Scientist: The target is the GS beta-grasp domain of a putative glutamine synthetase from Acanthamoeba polyphaga mimivirus.

Its sequence: SIIEYVWIGGNGELRSKTRVLYSSIMTGYKLSDIPVWNYDGSSTNQANGSSSEVFLYPRNIYRCPFRRNVNGVIVICDTYDVNG

The starting minibinder: QSIMEQFVAAILNSLKNKLSGKVLALLAESLREMGEKGPPSFKEVEKISIIMVMLAFRRAKGKDDESKKDQRIAYRVVRKHHKTYKKKVKKNQ

A model of the two together, with the target as the first chain:
Amino acid sequence: SIIEYVWIGGNGELRSKTRVLYSSIMTGYKLSDIPVWNYDGSSTNQANGSSSEVFLYPRNIYRCPFRRNVNGVIVICDTYDVNG
Amino acid sequence: QSIMEQFVAAILNSLKNKLSGKVLALLAESLREMGEKGPPSFKEVEKISIIMVMLAFRRAKGKDDESKKDQRIAYRVVRKHHKTYKKKVKKNQ
């Protein structure tokens, strides 16, 4: 399945990052099947200083209606920095 | 028609002149799924709806980026109707 992690950046802008997860395809689209992920938060004004990593915590899962030709999933995420 | 369905319909109607019928149908599917799973908290309804509208604009214009105009429209439309949604839900409590 194609998993699109979606979140709101520090300036209110839509951000997304996509990965392919093969091992969870057969169990359907459960929130518990979606791992925590990360990205470099310096480009979204969500993390500064010595640690720029931002963690993407899945909160809601929906079928992606905008990708009708492939099985796709949208995962709406909260974001957390390393320490706050 | 449920309070959630009224909220979804209001968002779609506000975007009739900004998105094609095909894209509006896809957005409607996304927003109705939110209601079918049991309504999330007020904050989650707002966040999910804003994201889905922004994704609809991205689908209509391609993936390159989201304009600040489209972002402002998404926030304005959803927040306007979310205020009405919250008021109606609280009235029923």

Colleague: None of these binders has been made or tested; all structures and outcomes are computed.

Scientist: The binder's Arg58 forms a salt bridge with target Glu4 and a hydrogen bond to Ser16. Would you expect arginine 58 to lysine to help engagement?

Colleague: No, predicted engagement seems unaffected, so arginine stays. The shorter lysine loses both interactions and only grazes target Leu14 and Ser16, which suggests neither is essential.

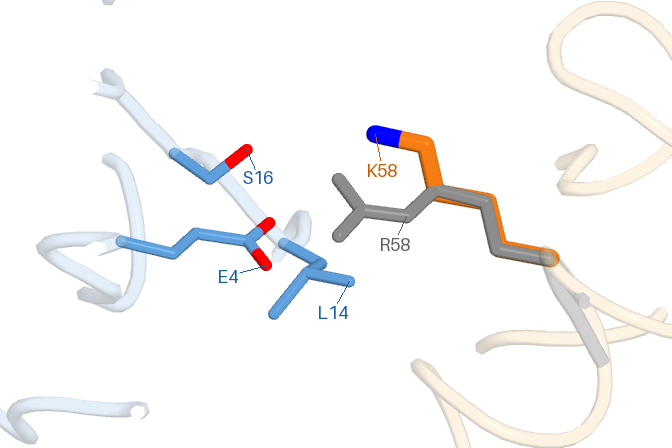
Arginine 58 to lysine, with the old side chain gray, the new one orange, and target Glu4, Leu14 and Ser16 blue. Here and below, any dashes link polar atoms that lie close in one sampled model; a bond that most other predictions lack is treated as absent in the text.

Scientist: Binder Ser30 grazes target Pro65, Lys63 sits near the like-charged target Arg67, and Tyr75 rests on target Gly12, hydrogen-bonding to its backbone. Do serine 30 to tyrosine, lysine 63 to glutamine and tyrosine 75 to threonine together enhance affinity?

Colleague: No, predicted affinity is greatly diminished. Tyr30 reaches target Pro65 and Ile74, but Gln63 and Thr75 make no lasting contact, and binder Lys37 loses its backbone hydrogen bond to target Ile61. Those lost hydrogen bonds may contribute, though no change is isolated.

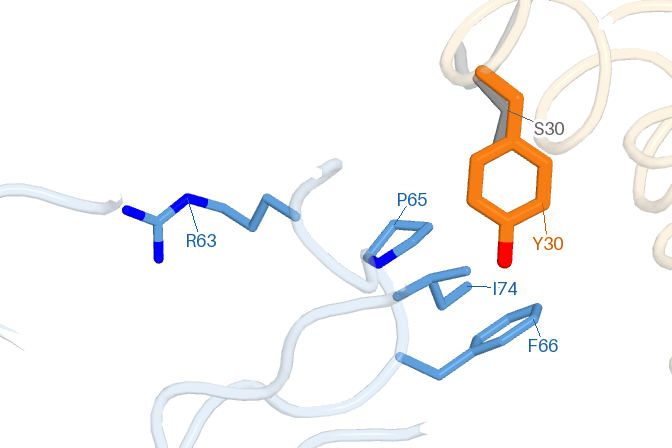
Serine 30 to tyrosine, with target Arg63, Pro65, Phe66 and Ile74.

Scientist: Binder Leu26 lies against target Pro65 and Phe66, Glu33 against target Tyr62, and Tyr75 against target Gly12. Does combining leucine 26 to tryptophan, glutamate 33 to aspartate and tyrosine 75 to asparagine raise, lower or preserve binding?

Colleague: It lowers predicted binding sharply. No reliable bound arrangement emerges, so contacts cannot tell us why.

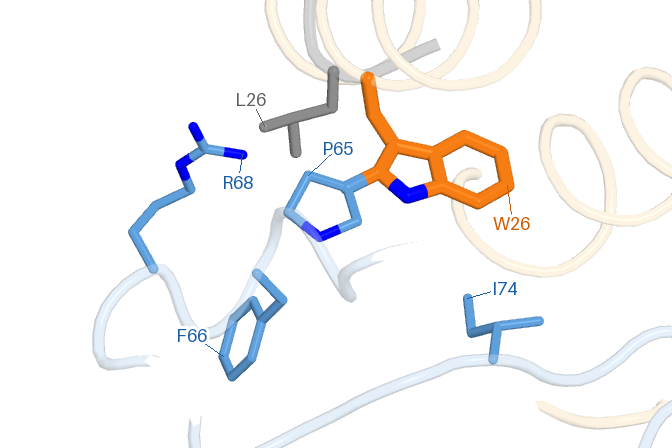
Leucine 26 to tryptophan, with target Pro65, Phe66, Arg68 and Ile74.

Scientist: Take leucine 26 to glutamate, arginine 58 to tryptophan and tyrosine 75 to valine, replacing the partners of target Pro65 and Phe66, Glu4 and Ser16, and Gly12. Is that a downgrade from the best design so far?

Colleague: Yes, a predicted downgrade. Glu26 keeps leucine's contacts, and Trp58 trades polar interactions for packing along target Leu14, Arg15 and Ser16. Val75 loses touch with the target. Every variant lacking Tyr75 fares worse, hinting that its long, hydrogen-bonding side chain matters, though other changes always accompany its loss.

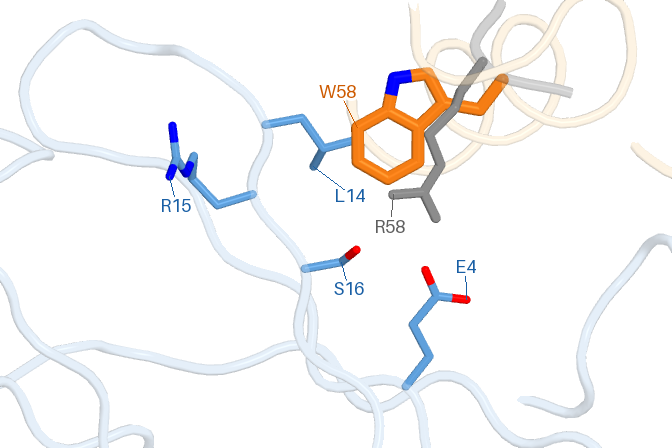
Arginine 58 to tryptophan, with target Glu4, Leu14, Arg15 and Ser16.

Scientist: Binder Met54 touches target Leu14, Lys63 neighbors target Arg67, and Gln71 hydrogen-bonds to the target backbone at Asn11 and Gly12. Do methionine 54 to valine, lysine 63 to glutamine and glutamine 71 to leucine improve binding, or are they a liability?

Colleague: Together they're a large predicted liability, and the binder cannot be placed with confidence. Leucine's side chain cannot make glutamine's hydrogen bonds, but that is only one possible cause.

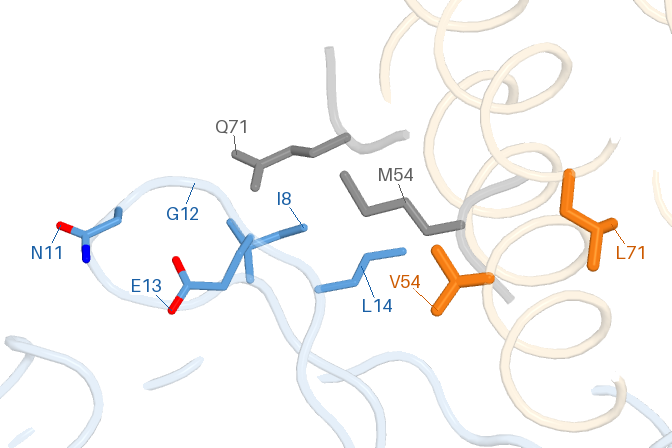
Methionine 54 to valine and glutamine 71 to leucine, with target Ile8, Asn11, Gly12, Glu13 and Leu14.

Scientist: Glu66, in a binder loop, just brushes target Leu14. Would you expect glutamate 66 to valine to help engagement?

Colleague: Yes, it is predicted to help, and this becomes the best design so far. Val66 settles against target Leu14, which probably suits a nonpolar neighbor better than a charged one. Binder Gln71 also gains contact with target Glu13 while losing its bond to Gly12.

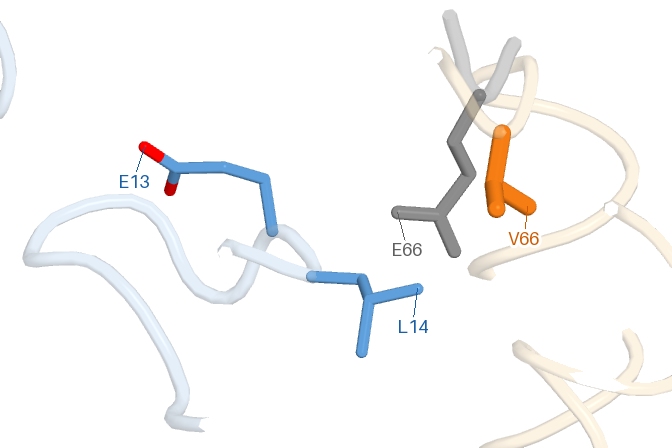
Glutamate 66 to valine, with target Glu13 and Leu14.

Scientist: Met52, in the binder's third helix, rests on target Tyr62. Does methionine 52 to tryptophan enhance affinity over the Val66 design?

Colleague: No, predicted affinity is comparable, so methionine stays. The larger side chain adds target Pro65, Phe66 and Ile74, but binder Glu33, Lys37 and Ile51 lose contacts, perhaps cancelling the gain.

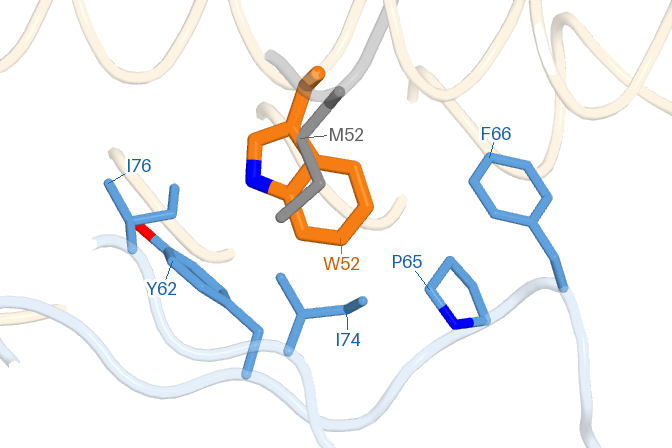
Methionine 52 to tryptophan, with target Tyr62, Pro65, Phe66, Ile74 and Ile76.

Scientist: Binder Arg59 leans on target Phe66 and hydrogen-bonds to its backbone. Tell me whether arginine 59 to glutamate raises, lowers or preserves binding.

Colleague: It preserves predicted binding and isn't adopted here. Glu59 loses the hydrogen bond but still lies against Phe66, so packing may matter more than charge.

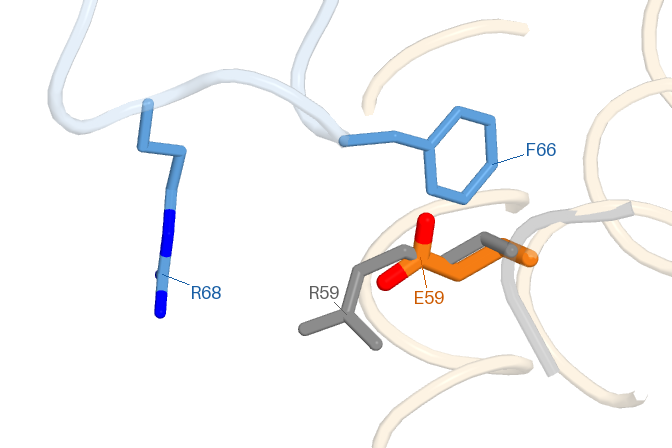
Arginine 59 to glutamate, with target Phe66 and Arg68.

Scientist: Met34, in the binder's second helix, also touches target Tyr62. Is methionine 34 to phenylalanine a downgrade?

Colleague: Yes, it is a computed downgrade. Phe34 still touches Tyr62, so the contacts don't explain it. Flexible methionine may simply fit better than a rigid ring.

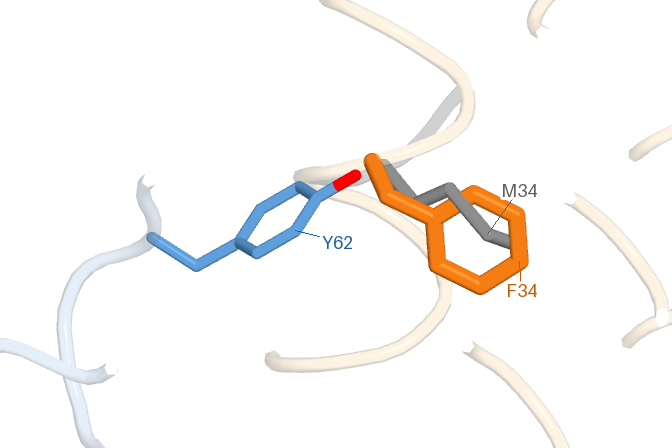
Methionine 34 to phenylalanine, with target Tyr62.

Scientist: Binder Ser30 and Arg59 now both contact target Phe66, and Gln71 contacts target Glu13. Do serine 30 to glycine, arginine 59 to glutamate and glutamine 71 to asparagine improve binding, or are they a liability?

Colleague: They slightly improve predicted binding, and all three carry forward. Glu59 stays on target Phe66, while Gly30 only skims target Pro65, and Asn71 target Gly12 and Glu13. Binder Met54 gains target Ile8, but Val66 leaves target Leu14. None of this clearly explains the gain.

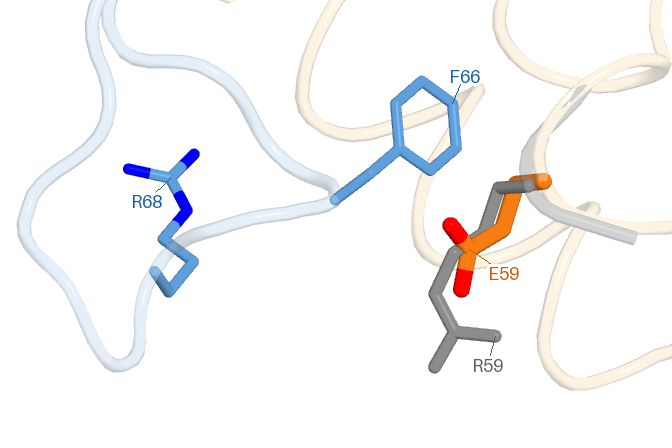
Arginine 59 to glutamate, with target Phe66 and Arg68.

Scientist: Binder Leu26 still meets target Pro65 and Phe66, Arg58 holds target Glu4 and Ser16, and Val77 has no stable partner on the target. Would leucine 26 to glutamate, arginine 58 to lysine and valine 77 to isoleucine help engagement?

Colleague: No, modelled engagement seems unaffected, so they aren't kept. Glu26 retains the packing, Lys58 keeps both polar interactions this time, and Ile77 remains uninvolved. These positions appear to tolerate such substitutes.

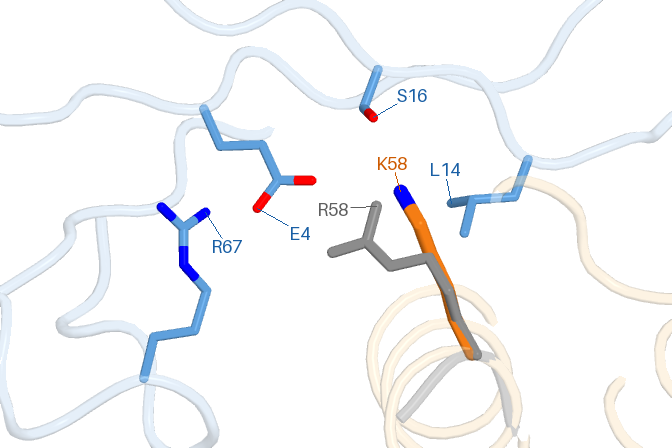
Arginine 58 to lysine, with target Glu4, Leu14, Ser16 and Arg67.

Scientist: Binder Val23 scarcely reaches target Phe66. Does the valine 23 to tyrosine variant show enhanced affinity?

Colleague: No, predicted affinity is comparable, and valine stays. Tyr23 also only grazes Phe66, so its ring probably adds little in this setting.

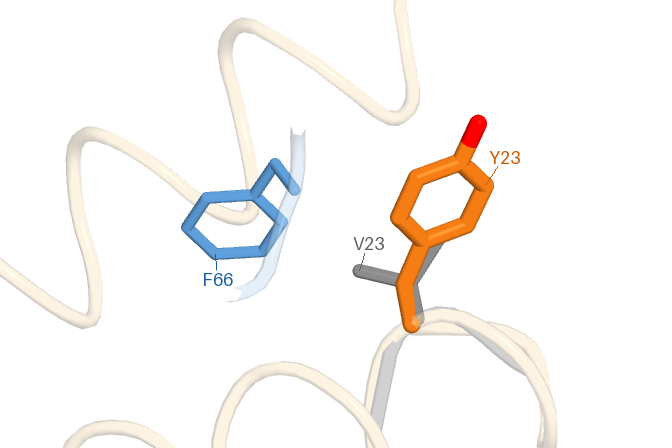
Valine 23 to tyrosine, with target Phe66.

Scientist: Binder Val23 brushes target Phe66, Met52 rests on target Tyr62, and Asn71 skims target Gly12 and Glu13. Does combining valine 23 to tyrosine, methionine 52 to tryptophan and asparagine 71 to glutamine raise, lower or preserve binding?

Colleague: It raises predicted binding, making this the best design so far. Tyr23 now sits against target Phe66, and Trp52 spans target Tyr62, Pro65, Phe66 and Ile74. The longer Gln71 touches target Glu13 and hydrogen-bonds to the backbone of Asn11 and Gly12, while binder Val66 regains target Leu14. Neither aromatic change helps alone in earlier variants, so the gain may come from glutamine's reach or from the combination.

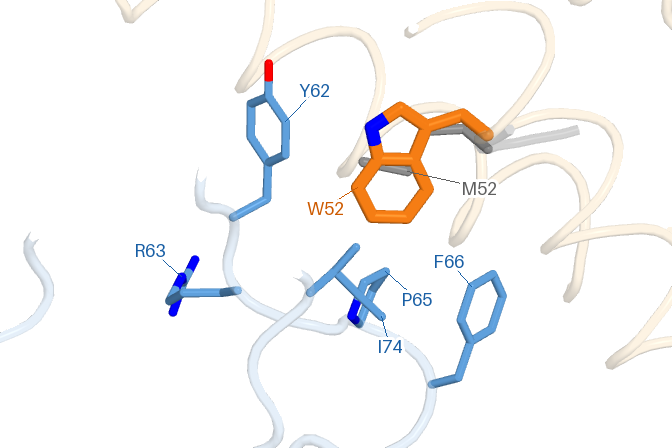
Methionine 52 to tryptophan, with target Tyr62, Arg63, Pro65, Phe66 and Ile74.

Scientist: Binder Glu29 touches target Pro65 and salt-bridges to Arg68, Ile51 lies on target Ile8 and Ile76, and Gln71 has those backbone bonds. Is combining glutamate 29 to phenylalanine, isoleucine 51 to arginine and glutamine 71 to threonine a downgrade?

Colleague: Yes, a severe predicted downgrade, with no dependable bound structure. Putting a charge into a hydrophobic patch is a plausible cause, but so is losing the polar interactions.

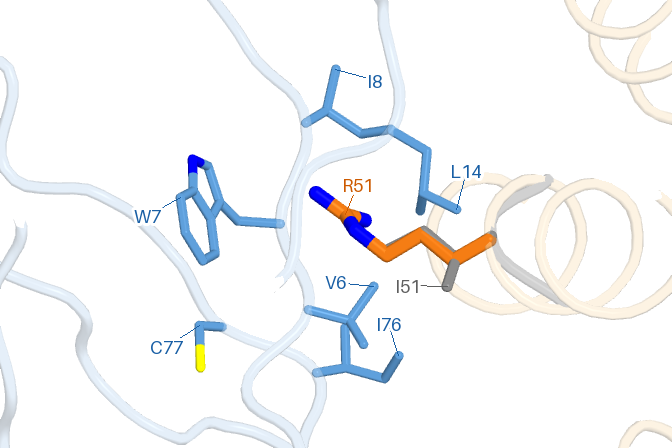
Isoleucine 51 to arginine, with target Val6, Trp7, Ile8, Leu14, Ile76 and Cys77.

Scientist: Which design is best overall?

Colleague: The one that differs from the start by Tyr23, Gly30, Trp52, Glu59 and Val66. It is predicted to be far better than the starting binder, with a confidently modelled interface.

Its sequence: QSIMEQFVAAILNSLKNKLSGKYLALLAEGLREMGEKGPPSFKEVEKISIIWVMLAFREAKGKDDVSKKDQRIAYRVVRKHHKTYKKKVKKNQ

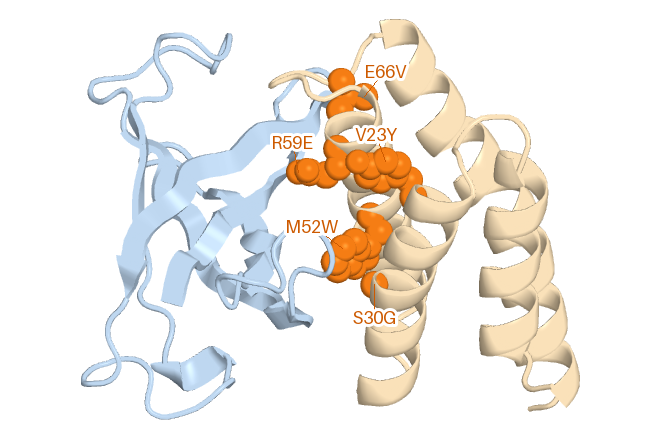
The whole final complex, with the target pale blue, the binder pale orange, and side chains that differ from the start as orange spheres.

Scientist: What does this target want from a binder?

Colleague: The predictions favor a hydrophobic face on the binder's third helix: Ile48, Ile51, Trp52, Met54 and Leu55 cover target Ile8, Leu14, Tyr62, Ile74 and Ile76. Nonpolar Val66 extends that face over target Leu14 and is the only change that helps on its own. Binder Tyr23, Leu26 and Glu59 surround target Phe66, with some freedom in side chain.

Around that core, they favor side chains long enough to hydrogen-bond to the target's backbone, as Glu33, Lys37, Lys47, Gln71 and Tyr75 do. Positive residues at binder positions 47 and 58 pair with target Asp78 and Glu4, and glutamates at 29 and 59 with target Arg68 and Arg67.

They disfavor phenylalanine at binder position 34. Judging only from combined changes, they also argue against a charge at 51, a smaller replacement for Tyr75, and leucine or threonine at 71.